Interviewer: What surface does this binder cover on its target, ORF-A from Alphabaculovirus?

The target sequence is MATIRNKSLLRSIEQENKFRQVPVSDLKKVSRAISILQQSNANLAKHVNNLQSYYERKYKNKVLELQADLQRKTQEIAQIQKDFVVEYLFIVRMDNCVYMFDDFSNVNAMLGEDKQCRVILCRISKSAAAERALVAALAVSKCQERVLINNNELIFQLSSDLDEFENEVRIIFS

The starting minibinder, 64 residues long, is SPPSPSTREWNAALSRELEAAIAEHEGFLASLAGKDPVGLRDKIEFDRADIATLKDFLAEVRAS

Computed backbone of the complex, before any changes:
Amino acid sequence: MATIRNKSLLRSIEQENKFRQVPVSDLKKVSRAISILQQSNANLAKHVNNLQSYYERKYKNKVLELQADLQRKTQEIAQIQKDFVVEYLFIVRMDNCVYMFDDFSNVNAMLGEDKQCRVILCRISKSAAAERALVAALAVSKCQERVLINNNELIFQLSSDLDEFENEVRIIFS
Amino acid sequence: SPPSPSTREWNAALSRELEAAIAEHEGFLASLAGKDPVGLRDKIEFDRADIATLKDFLAEVRAS
């Protein structure tokens, strides 16, 4: 930019000299103007470069500060979310079987396939795994060899045992 | 003694180039307005000094 302006001025001087005499004082004035304009353009280019470096450093530091703040707030949110864990326990009876689910979609699928299926318990639990273990332990304690435990399924040999178990579960979790 | 016709033409051309340079430097100052007056103080002061140099010489050209 600065070099183009200075070259344009020089061409104007050269064209003028081709057509008429130019006083020495005018040539000295033009030479001084070129020097001043060259220095002015060099200074402006330096200011632009210094400004770029300044903003690059400033923005880098700002980004680092914001990233640290974001990480701290993300950790705080994660801790709050741990304090409000929502787990579900569903206990569903079908015939002489009891199923324990932690997801409503499984319950809804079972209810849609078998109208004799009913929900014994639906609750929010602090530990669904611990409460499933408690329910299974209750079944074994009451029924011993008459109940078979298979993963999330309890199979009762006698419907009377299951009827009593159902009442016990409702009392324990009331 | 009045300046010659060629001197008047040179003074007009120099004035135009000096005015353009001043405007370019003033545009740079305007681009800095309100953007960090503490952190950019030295850049602002340097550009103001450059403008003053250009204006002093422009006044000299206009007086010659």
């Amino acid at each position: 930019m600065a070099t183009i302006r200075n070259k344009s001025l020089l061409r104007s001087i050269e064209q003028e000299n081709k057509f008429r005499q130019v006083p020495v004082s005018d040539l000295k004035k033009v030479s001084r103007a070129i020097s001043i304009l060259q220095q002015s353009n060099a200074n402006l280019a330096k200011h632009v470069n210094n400004l770029q470096s300044y903003y690059e450093r400033k923005y880098k530091n700002k980004v680092l500060e914001l990233q640290a703040d974001l990480q701290r707030k993300t950790q705080e949110i994660a801790q709050i979310q741990k304090d409000f864990v929502v787990e579900y326990l569903f206990i569903v009876r079908m015939d002489n079987c009891v199923y324990m689910f932690d997801d409503f979609s499984n319950v809804n699928a079972m209810l849609g396939e078998d109208k004799q299926c009913r929900v014994i318990l639906c609750r929010i639990s602090k530990s669904a795994a611990a409460e499933r273990a408690l329910v299974a332990a209750l079944a074994v304690s009451k029924c011993q060899e008459r109940v078979l435990i298979n993963n999330n399924e309890l199979i009762f040999q006698l419907s009377s045992d299951l009827d009593e178990f159902e009442n016990e579960v409702r009392i324990i979790f009331s | 003694s009045p300046p010659s016709p060629s001197t008047r033409e040179w003074n007009a051309a120099l004035s135009r180039e000096l005015e353009a340079a001043i405007a370019e430097h003033e545009g740079f100052l305007a681009s800095l307005a309100g953007k960090d007056p503490v952190g950019l103080r030295d850049k602002i002061e340097f550009d103001r000094a450059d403008i003053a140099t250009l204006k002093d010489f422009l006044a000299e050209v206009r007086a010659s």

Designer: Its two helices lie along a mostly helical stretch near the start of the target sequence, where charged, polar and nonpolar side chains mingle. Every structure and effect described here rests on a computed prediction of the interface, not a measurement. Each candidate is compared with the template, the best design so far.

Interviewer: Binder Lys43 rests against target Asn50 and Leu51, and binder Phe57 against target Arg32, Ala33 and Ile36. Tell me if Lys43→Arg with Phe57→Ala compromises binding.

Designer: No, predicted binding is about the same, and the template stays. Arg43 meets target His47, while Ala57 only grazes target Ile36. The binder shifts and its Ser6 gains a hydrogen bond to target Glu16, which may help offset the missing ring.

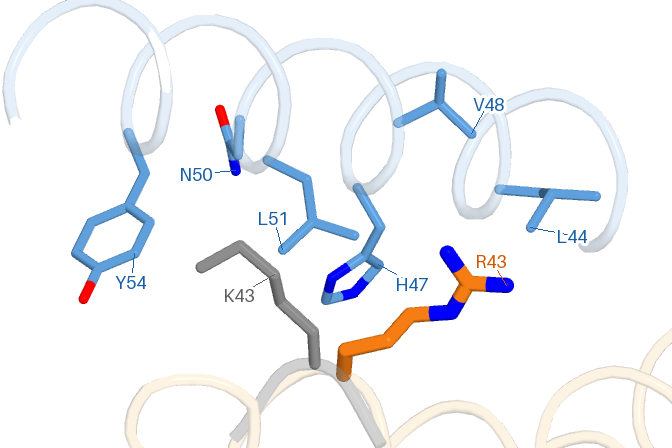
Lys43→Arg is shown with the old side chain gray, the new one orange, and target residues including His47, Asn50 and Leu51 blue. In every panel, a dashed line is a polar contact in that particular model; the text counts only contacts that most of the models share.

Interviewer: Binder Leu14 touches target Leu9, Lys29 and Ala33, and binder Leu32 touches target Leu51. Is Leu14→Phe with Leu32→Ile bad news for binding?

Designer: Yes, the prediction is worse. The binder has no reliable placement, so a poor fit of either new shape is only a guess.

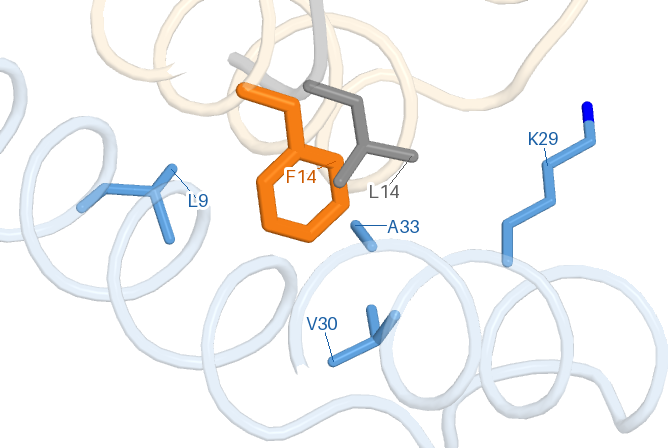
Leu14→Phe is shown beside target Leu9, Lys29, Val30 and Ala33.

Interviewer: Thr7, in the binder's first helix, hydrogen-bonds to target Asp26. Is Thr7→Arg worth synthesizing for tighter binding?

Designer: No, it is predicted to bind worse, and its position is uncertain. Arginine could in principle pair with aspartate, but this spot may suit a short hydrogen-bond donor.

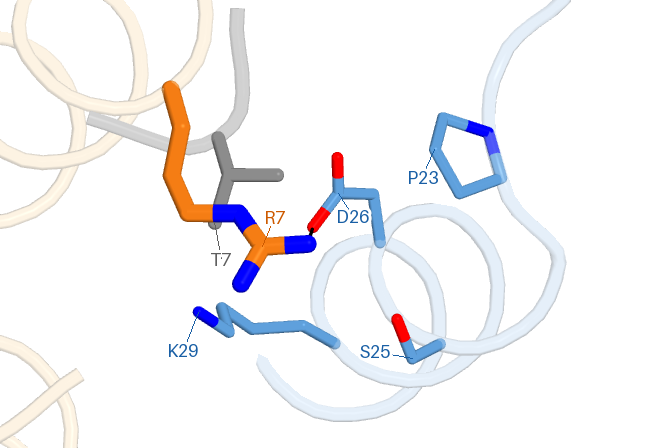
Thr7→Arg is shown near target Pro23, Ser25, Asp26 and Lys29.

Interviewer: Binder loop residue Lys35 just brushes target Tyr55, while Phe57 covers target Arg32, Ala33 and Ile36. Does Lys35→Val with Phe57→Val compromise recognition?

Designer: Yes, predicted recognition suffers, with no dependable structure to explain it. Alanine at 57 is tolerated in another pairing, so ring loss alone is a doubtful explanation. Valine's poorer fit in helices, or the loop substitution, may matter.

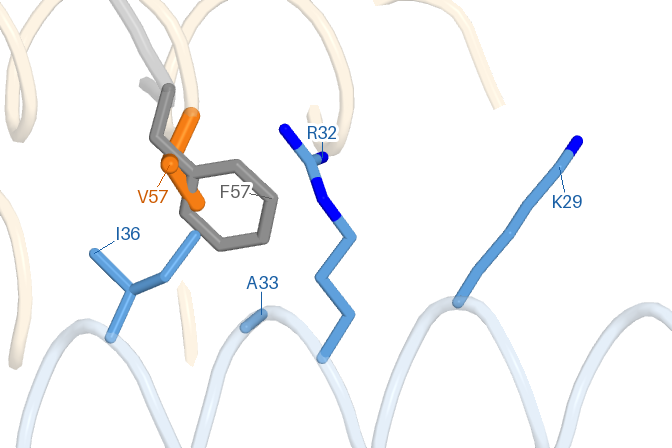
Phe57→Val is shown with target Lys29, Arg32, Ala33 and Ile36.

Interviewer: Binder Glu9 forms a salt bridge with target Arg20, near the like charge of target Glu16. Binder Phe28 nestles among target Leu44, His47, Val48 and Leu51. True or false: Glu9→Asn with Phe28→Thr makes a weaker binder.

Designer: True, it is predicted to be weaker. No trustworthy arrangement emerges; losing either the charge pair or the ring's broad nonpolar contact could be responsible.

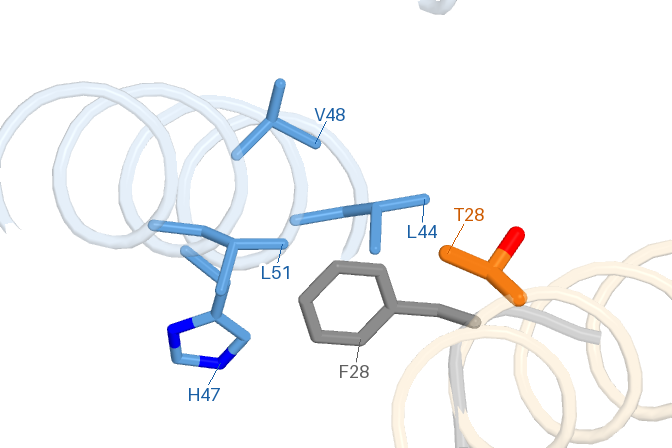
Phe28→Thr is laid onto the template's pose beside target Leu44, His47, Val48 and Leu51.

Interviewer: Asp47, in the binder's second helix, lies against target His47. Tell me if Asp47→Thr compromises binding.

Designer: It doesn't; it strengthens predicted binding, and this candidate becomes the template. Thr47 hardly reaches target His47, which binder Lys43 now contacts. Binder Asp50 loses its hydrogen bond to that histidine and settles against target Ser40. Removing a charge from the interface may help, though the contacts give no clear explanation.

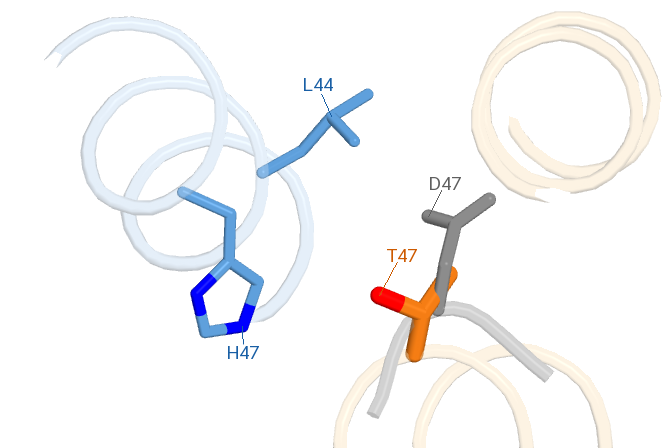
Asp47→Thr is shown next to target Leu44 and His47.

Interviewer: Binder Asp50 now touches target Ser40 and hydrogen-bonds to target Asn43. May I ask whether Asp50→Tyr is bad news?

Designer: Yes, very bad news: predicted binding is far worse, and the binder cannot be placed with confidence. A bulky ring probably crowds this polar spot and forfeits the hydrogen bond.

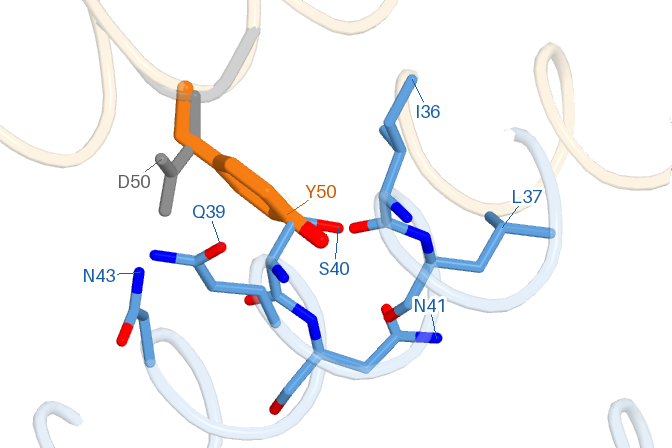
Asp50→Tyr is laid onto the template's pose near target Gln39, Ser40 and Asn43.

Interviewer: Binder Trp10 lies on target Ile13, Asp26 and Val30, and binder Asn11 hydrogen-bonds to target Lys29. Is Trp10→Lys with Asn11→Trp worth making for tighter binding?

Designer: No, it is expected to bind far worse. Trp11 leans on target Asp26 and Lys29, but Lys10 finds no lasting partner, and binder Thr7 loses its hydrogen bond to target Asp26. A charge at a partly nonpolar site, or new bulk next door, may unsettle this end of the helix.

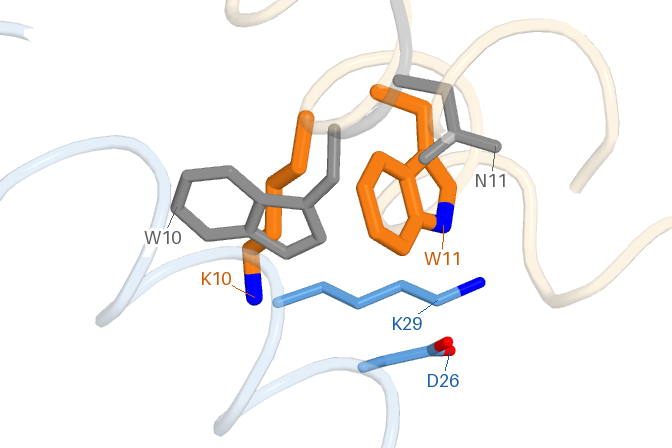
Trp10→Lys and Asn11→Trp are shown by target Asp26 and Lys29, with the old binder laid onto the new pose.

Interviewer: Binder Ala21 skims target Arg5, Leu37 and Asn41. Binder His25 hydrogen-bonds to the backbone of target Ser40 and touches target Leu44. Does Ala21→Leu with His25→Arg compromise recognition?

Designer: Yes, severely in the prediction, which leaves the docking unresolved. Two larger side chains a helical turn apart may overfill the space.

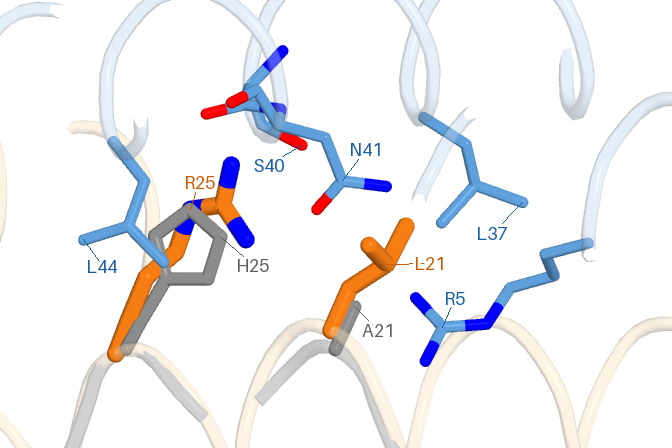
Ala21→Leu and His25→Arg are laid onto the template's pose near target Leu37, Ser40, Asn41 and Leu44.

Interviewer: Binder Ala20 only grazes target Arg5, and His25 holds target Ser40 and Leu44. True or false: Ala20→Glu with His25→Arg weakens binding.

Designer: True, modelled binding weakens. Glu20 has no stable contact, while Arg25 keeps histidine's contacts and adds hydrogen bonds to target Ser40 and Asn41. Those gains don't explain the decline. Both candidates with Arg25 fare poorly, perhaps because burying its charge is costly, but neither isolates it.

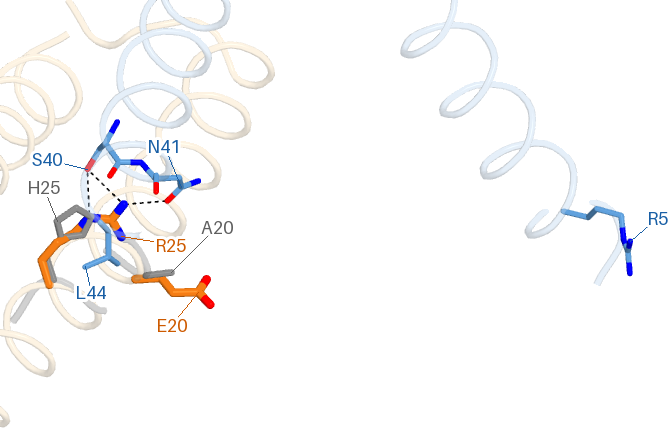
Ala20→Glu and His25→Arg are shown with target Arg5, Ser40, Asn41 and Leu44.

Interviewer: Binder Leu18 meets target Leu37. Tell me if Leu18→Tyr compromises binding.

Designer: Yes, predicted binding is compromised. Tyr18 reaches target Ala33 as well as Leu37, but binder Phe57 loses target Ala33, and binder Asp50 loses target Ser40. The larger ring seems to gain contact at the second helix's expense.

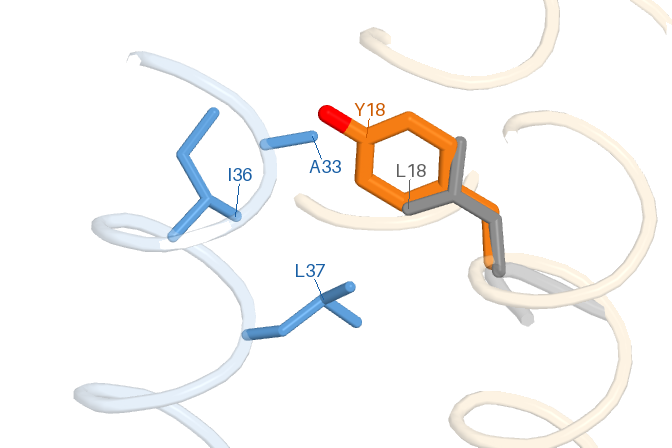
Leu18→Tyr is shown beside target Ala33, Ile36 and Leu37.

Interviewer: Binder Phe28 contacts target Leu44, His47 and Val48, and binder Asp50 contacts target Ser40 and Asn43. Is Phe28→Ile with Asp50→Glu bad news?

Designer: Yes, computed binding is far worse, with no credible placement. Each substitution keeps the broad chemical character, which suggests that shape or reach matters at one or both sites.

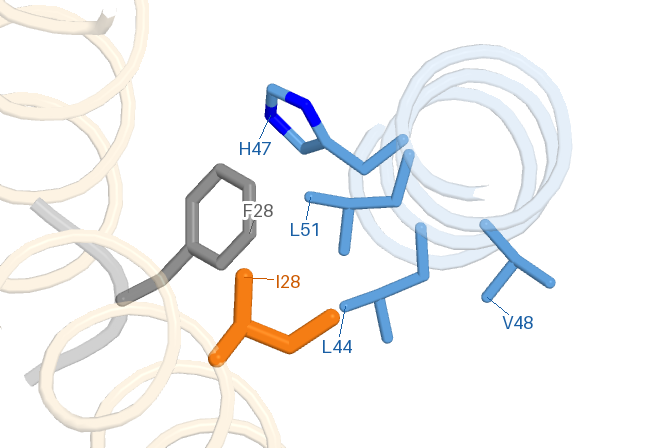
Phe28→Ile is shown among target Leu44, His47, Val48 and Leu51.

Interviewer: Binder Asp50 hydrogen-bonds to target Asn43, and the binder's terminal Ser64 to target Lys29. Is Asp50→Ser with Ser64→Tyr worth synthesizing for a tighter grip?

Designer: No, it is predicted to bind far worse, and its geometry is unreliable. Either hydrogen bond could be lost. Every candidate replacing Asp50 drops sharply, which points toward that position without clearing Tyr64.

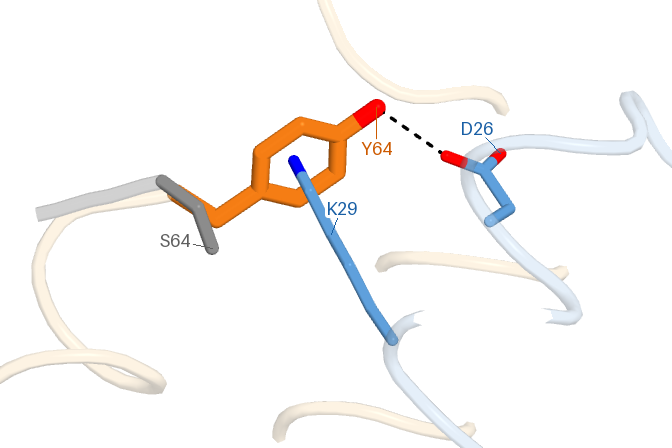
Ser64→Tyr is shown near target Asp26 and Lys29.

Interviewer: Binder Glu24 makes a salt bridge with target Arg5. Does Glu24→Asp compromise recognition?

Designer: No, predicted recognition is essentially unaffected, and the template keeps Glu24. The shorter aspartate scarcely reaches target Arg5 or Leu44, so that salt bridge probably contributes little.

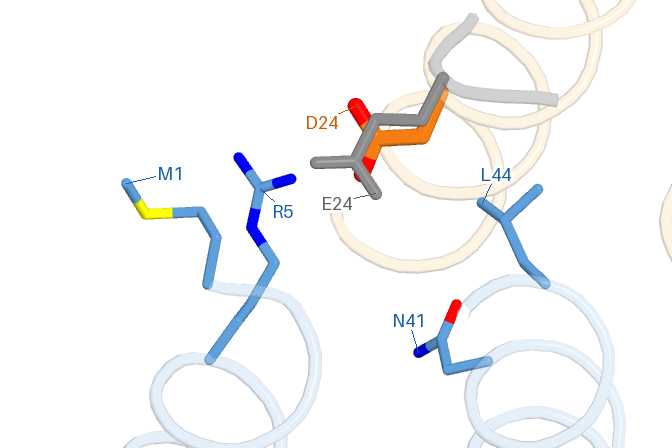
Glu24→Asp is shown with target Met1, Arg5, Asn41 and Leu44.

Interviewer: Binder Phe46 rests on target His47, and binder Phe57 on target Arg32, Ala33 and Ile36. True or false: Phe46→Ile with Phe57→Asp makes a weaker binder.

Designer: True, it is predicted to be far weaker, with no settled binding mode. A carboxylate facing target Ala33 and Ile36 is a plausible cause, though the two substitutions can't be separated.

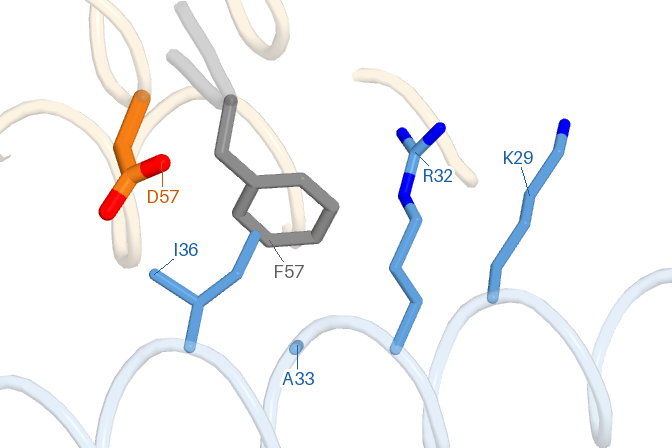
Phe57→Asp is shown beside target Lys29, Arg32, Ala33 and Ile36.

Interviewer: Binder Ser6 lightly brushes target Arg20, and Phe46 still lies on target His47. Tell me if Ser6→Ile with Phe46→Gly compromises binding.

Designer: It doesn't; predicted binding strengthens, and both substitutions enter the template. Ile6 presses against target Arg20, Gly46 nearly loses target His47, and binder Trp10 gains target Val22 and Leu27. Isoleucine may offer a better surface for arginine's hydrocarbon stem. The ring at 46 looks dispensable, but neither substitution earns sole credit.

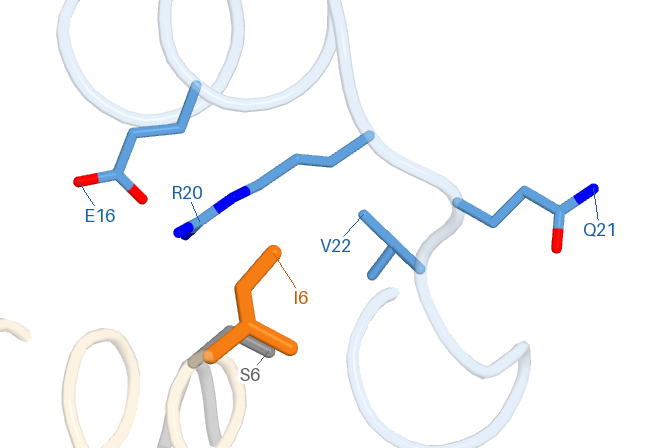
Ser6→Ile is shown near target Glu16, Arg20, Gln21 and Val22.

Interviewer: Binder Leu14 currently touches target Leu9 and Lys29. Is Leu14→Ile bad news?

Designer: No, the prediction is neither good nor bad, so Leu14 stays. Ile14 contacts target Lys29, Val30 and Ala33, apparently trading one nonpolar fit for a comparable one.

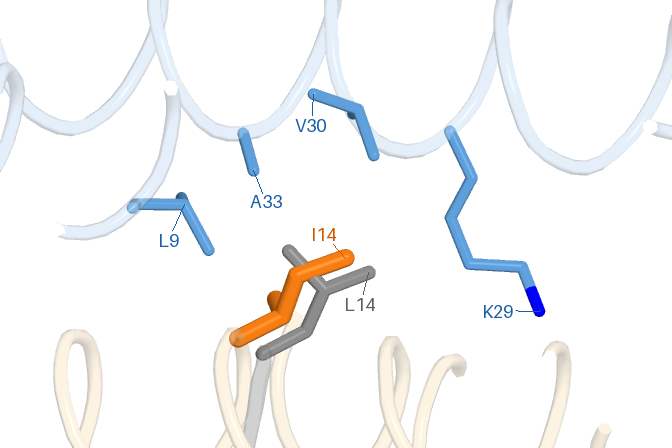
Leu14→Ile is shown with target Leu9, Lys29, Val30 and Ala33.

Interviewer: Binder Trp10 now spans target Ile13, Asn17, Val22, Asp26, Leu27 and Val30. Binder Lys43 lies along target His47, Asn50 and Leu51. Is Trp10→Ile with Lys43→Ile worth synthesizing for tighter binding?

Designer: Yes, likely worth it: predicted binding improves, and this becomes the template. Ile10 retains only target Asp26, while Ile43 keeps lysine's partners. Binder Leu14 gains target Ala33, and binder Leu40 gains target Leu51. An uncharged side chain may suit the Leu51 surface, and less bulk at 10 may let the helix settle, but their shares are unknown.

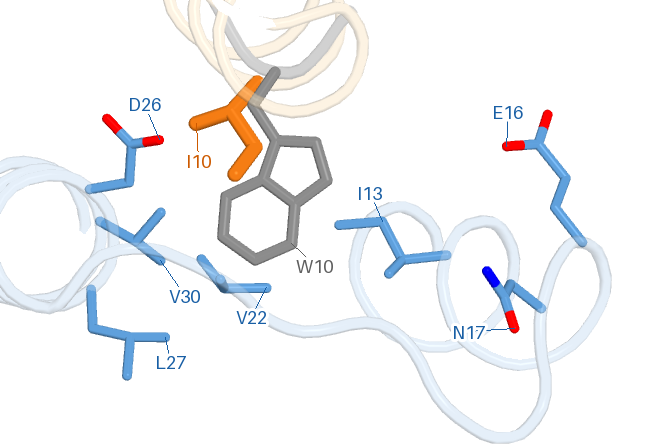
Trp10→Ile is shown among target Ile13, Val22, Asp26, Leu27 and Val30.

Interviewer: Which design comes out best overall?

Designer: The one carrying Ser6→Ile, Trp10→Ile, Lys43→Ile, Phe46→Gly and Asp47→Thr. It is predicted to bind far better than the start, with a confidently modelled interface.

Its sequence is SPPSPITREINAALSRELEAAIAEHEGFLASLAGKDPVGLRDIIEGTRADIATLKDFLAEVRAS

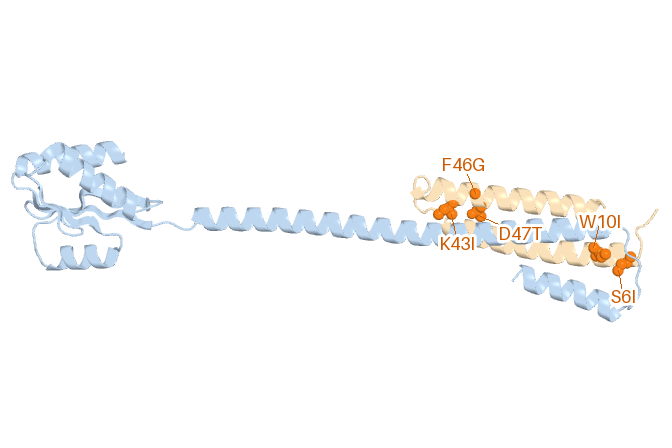
The whole final complex is shown with the target pale blue, the binder pale orange, and side chains that differ from the start as orange spheres.

Interviewer: What does this target want from a binder?

Designer: The predictions favor nonpolar packing punctuated by compact hydrogen-bonding side chains. The polar anchors are binder Thr7 on target Asp26, binder Asp50 on target Asn43 and, less certainly, binder His25 on target Ser40. For packing, they favor leucine at 18 against target Leu37, leucine or isoleucine at 14, and probably phenylalanine at 28 against the target's Leu44 to Leu51 patch. Threonine beats aspartate at 47. Isoleucines at 6, 10 and 43 and glycine at 46 are favored too, on the evidence of paired substitutions only.

They disfavor arginine at 7 and tyrosine at 18 or 50. Paired substitutions also caution against lysine at 10, arginine at 25, and valine or aspartate at 57, where the best design keeps phenylalanine. Extra contacts alone are a poor guide: a larger side chain can reach more of this target while predicted binding falls.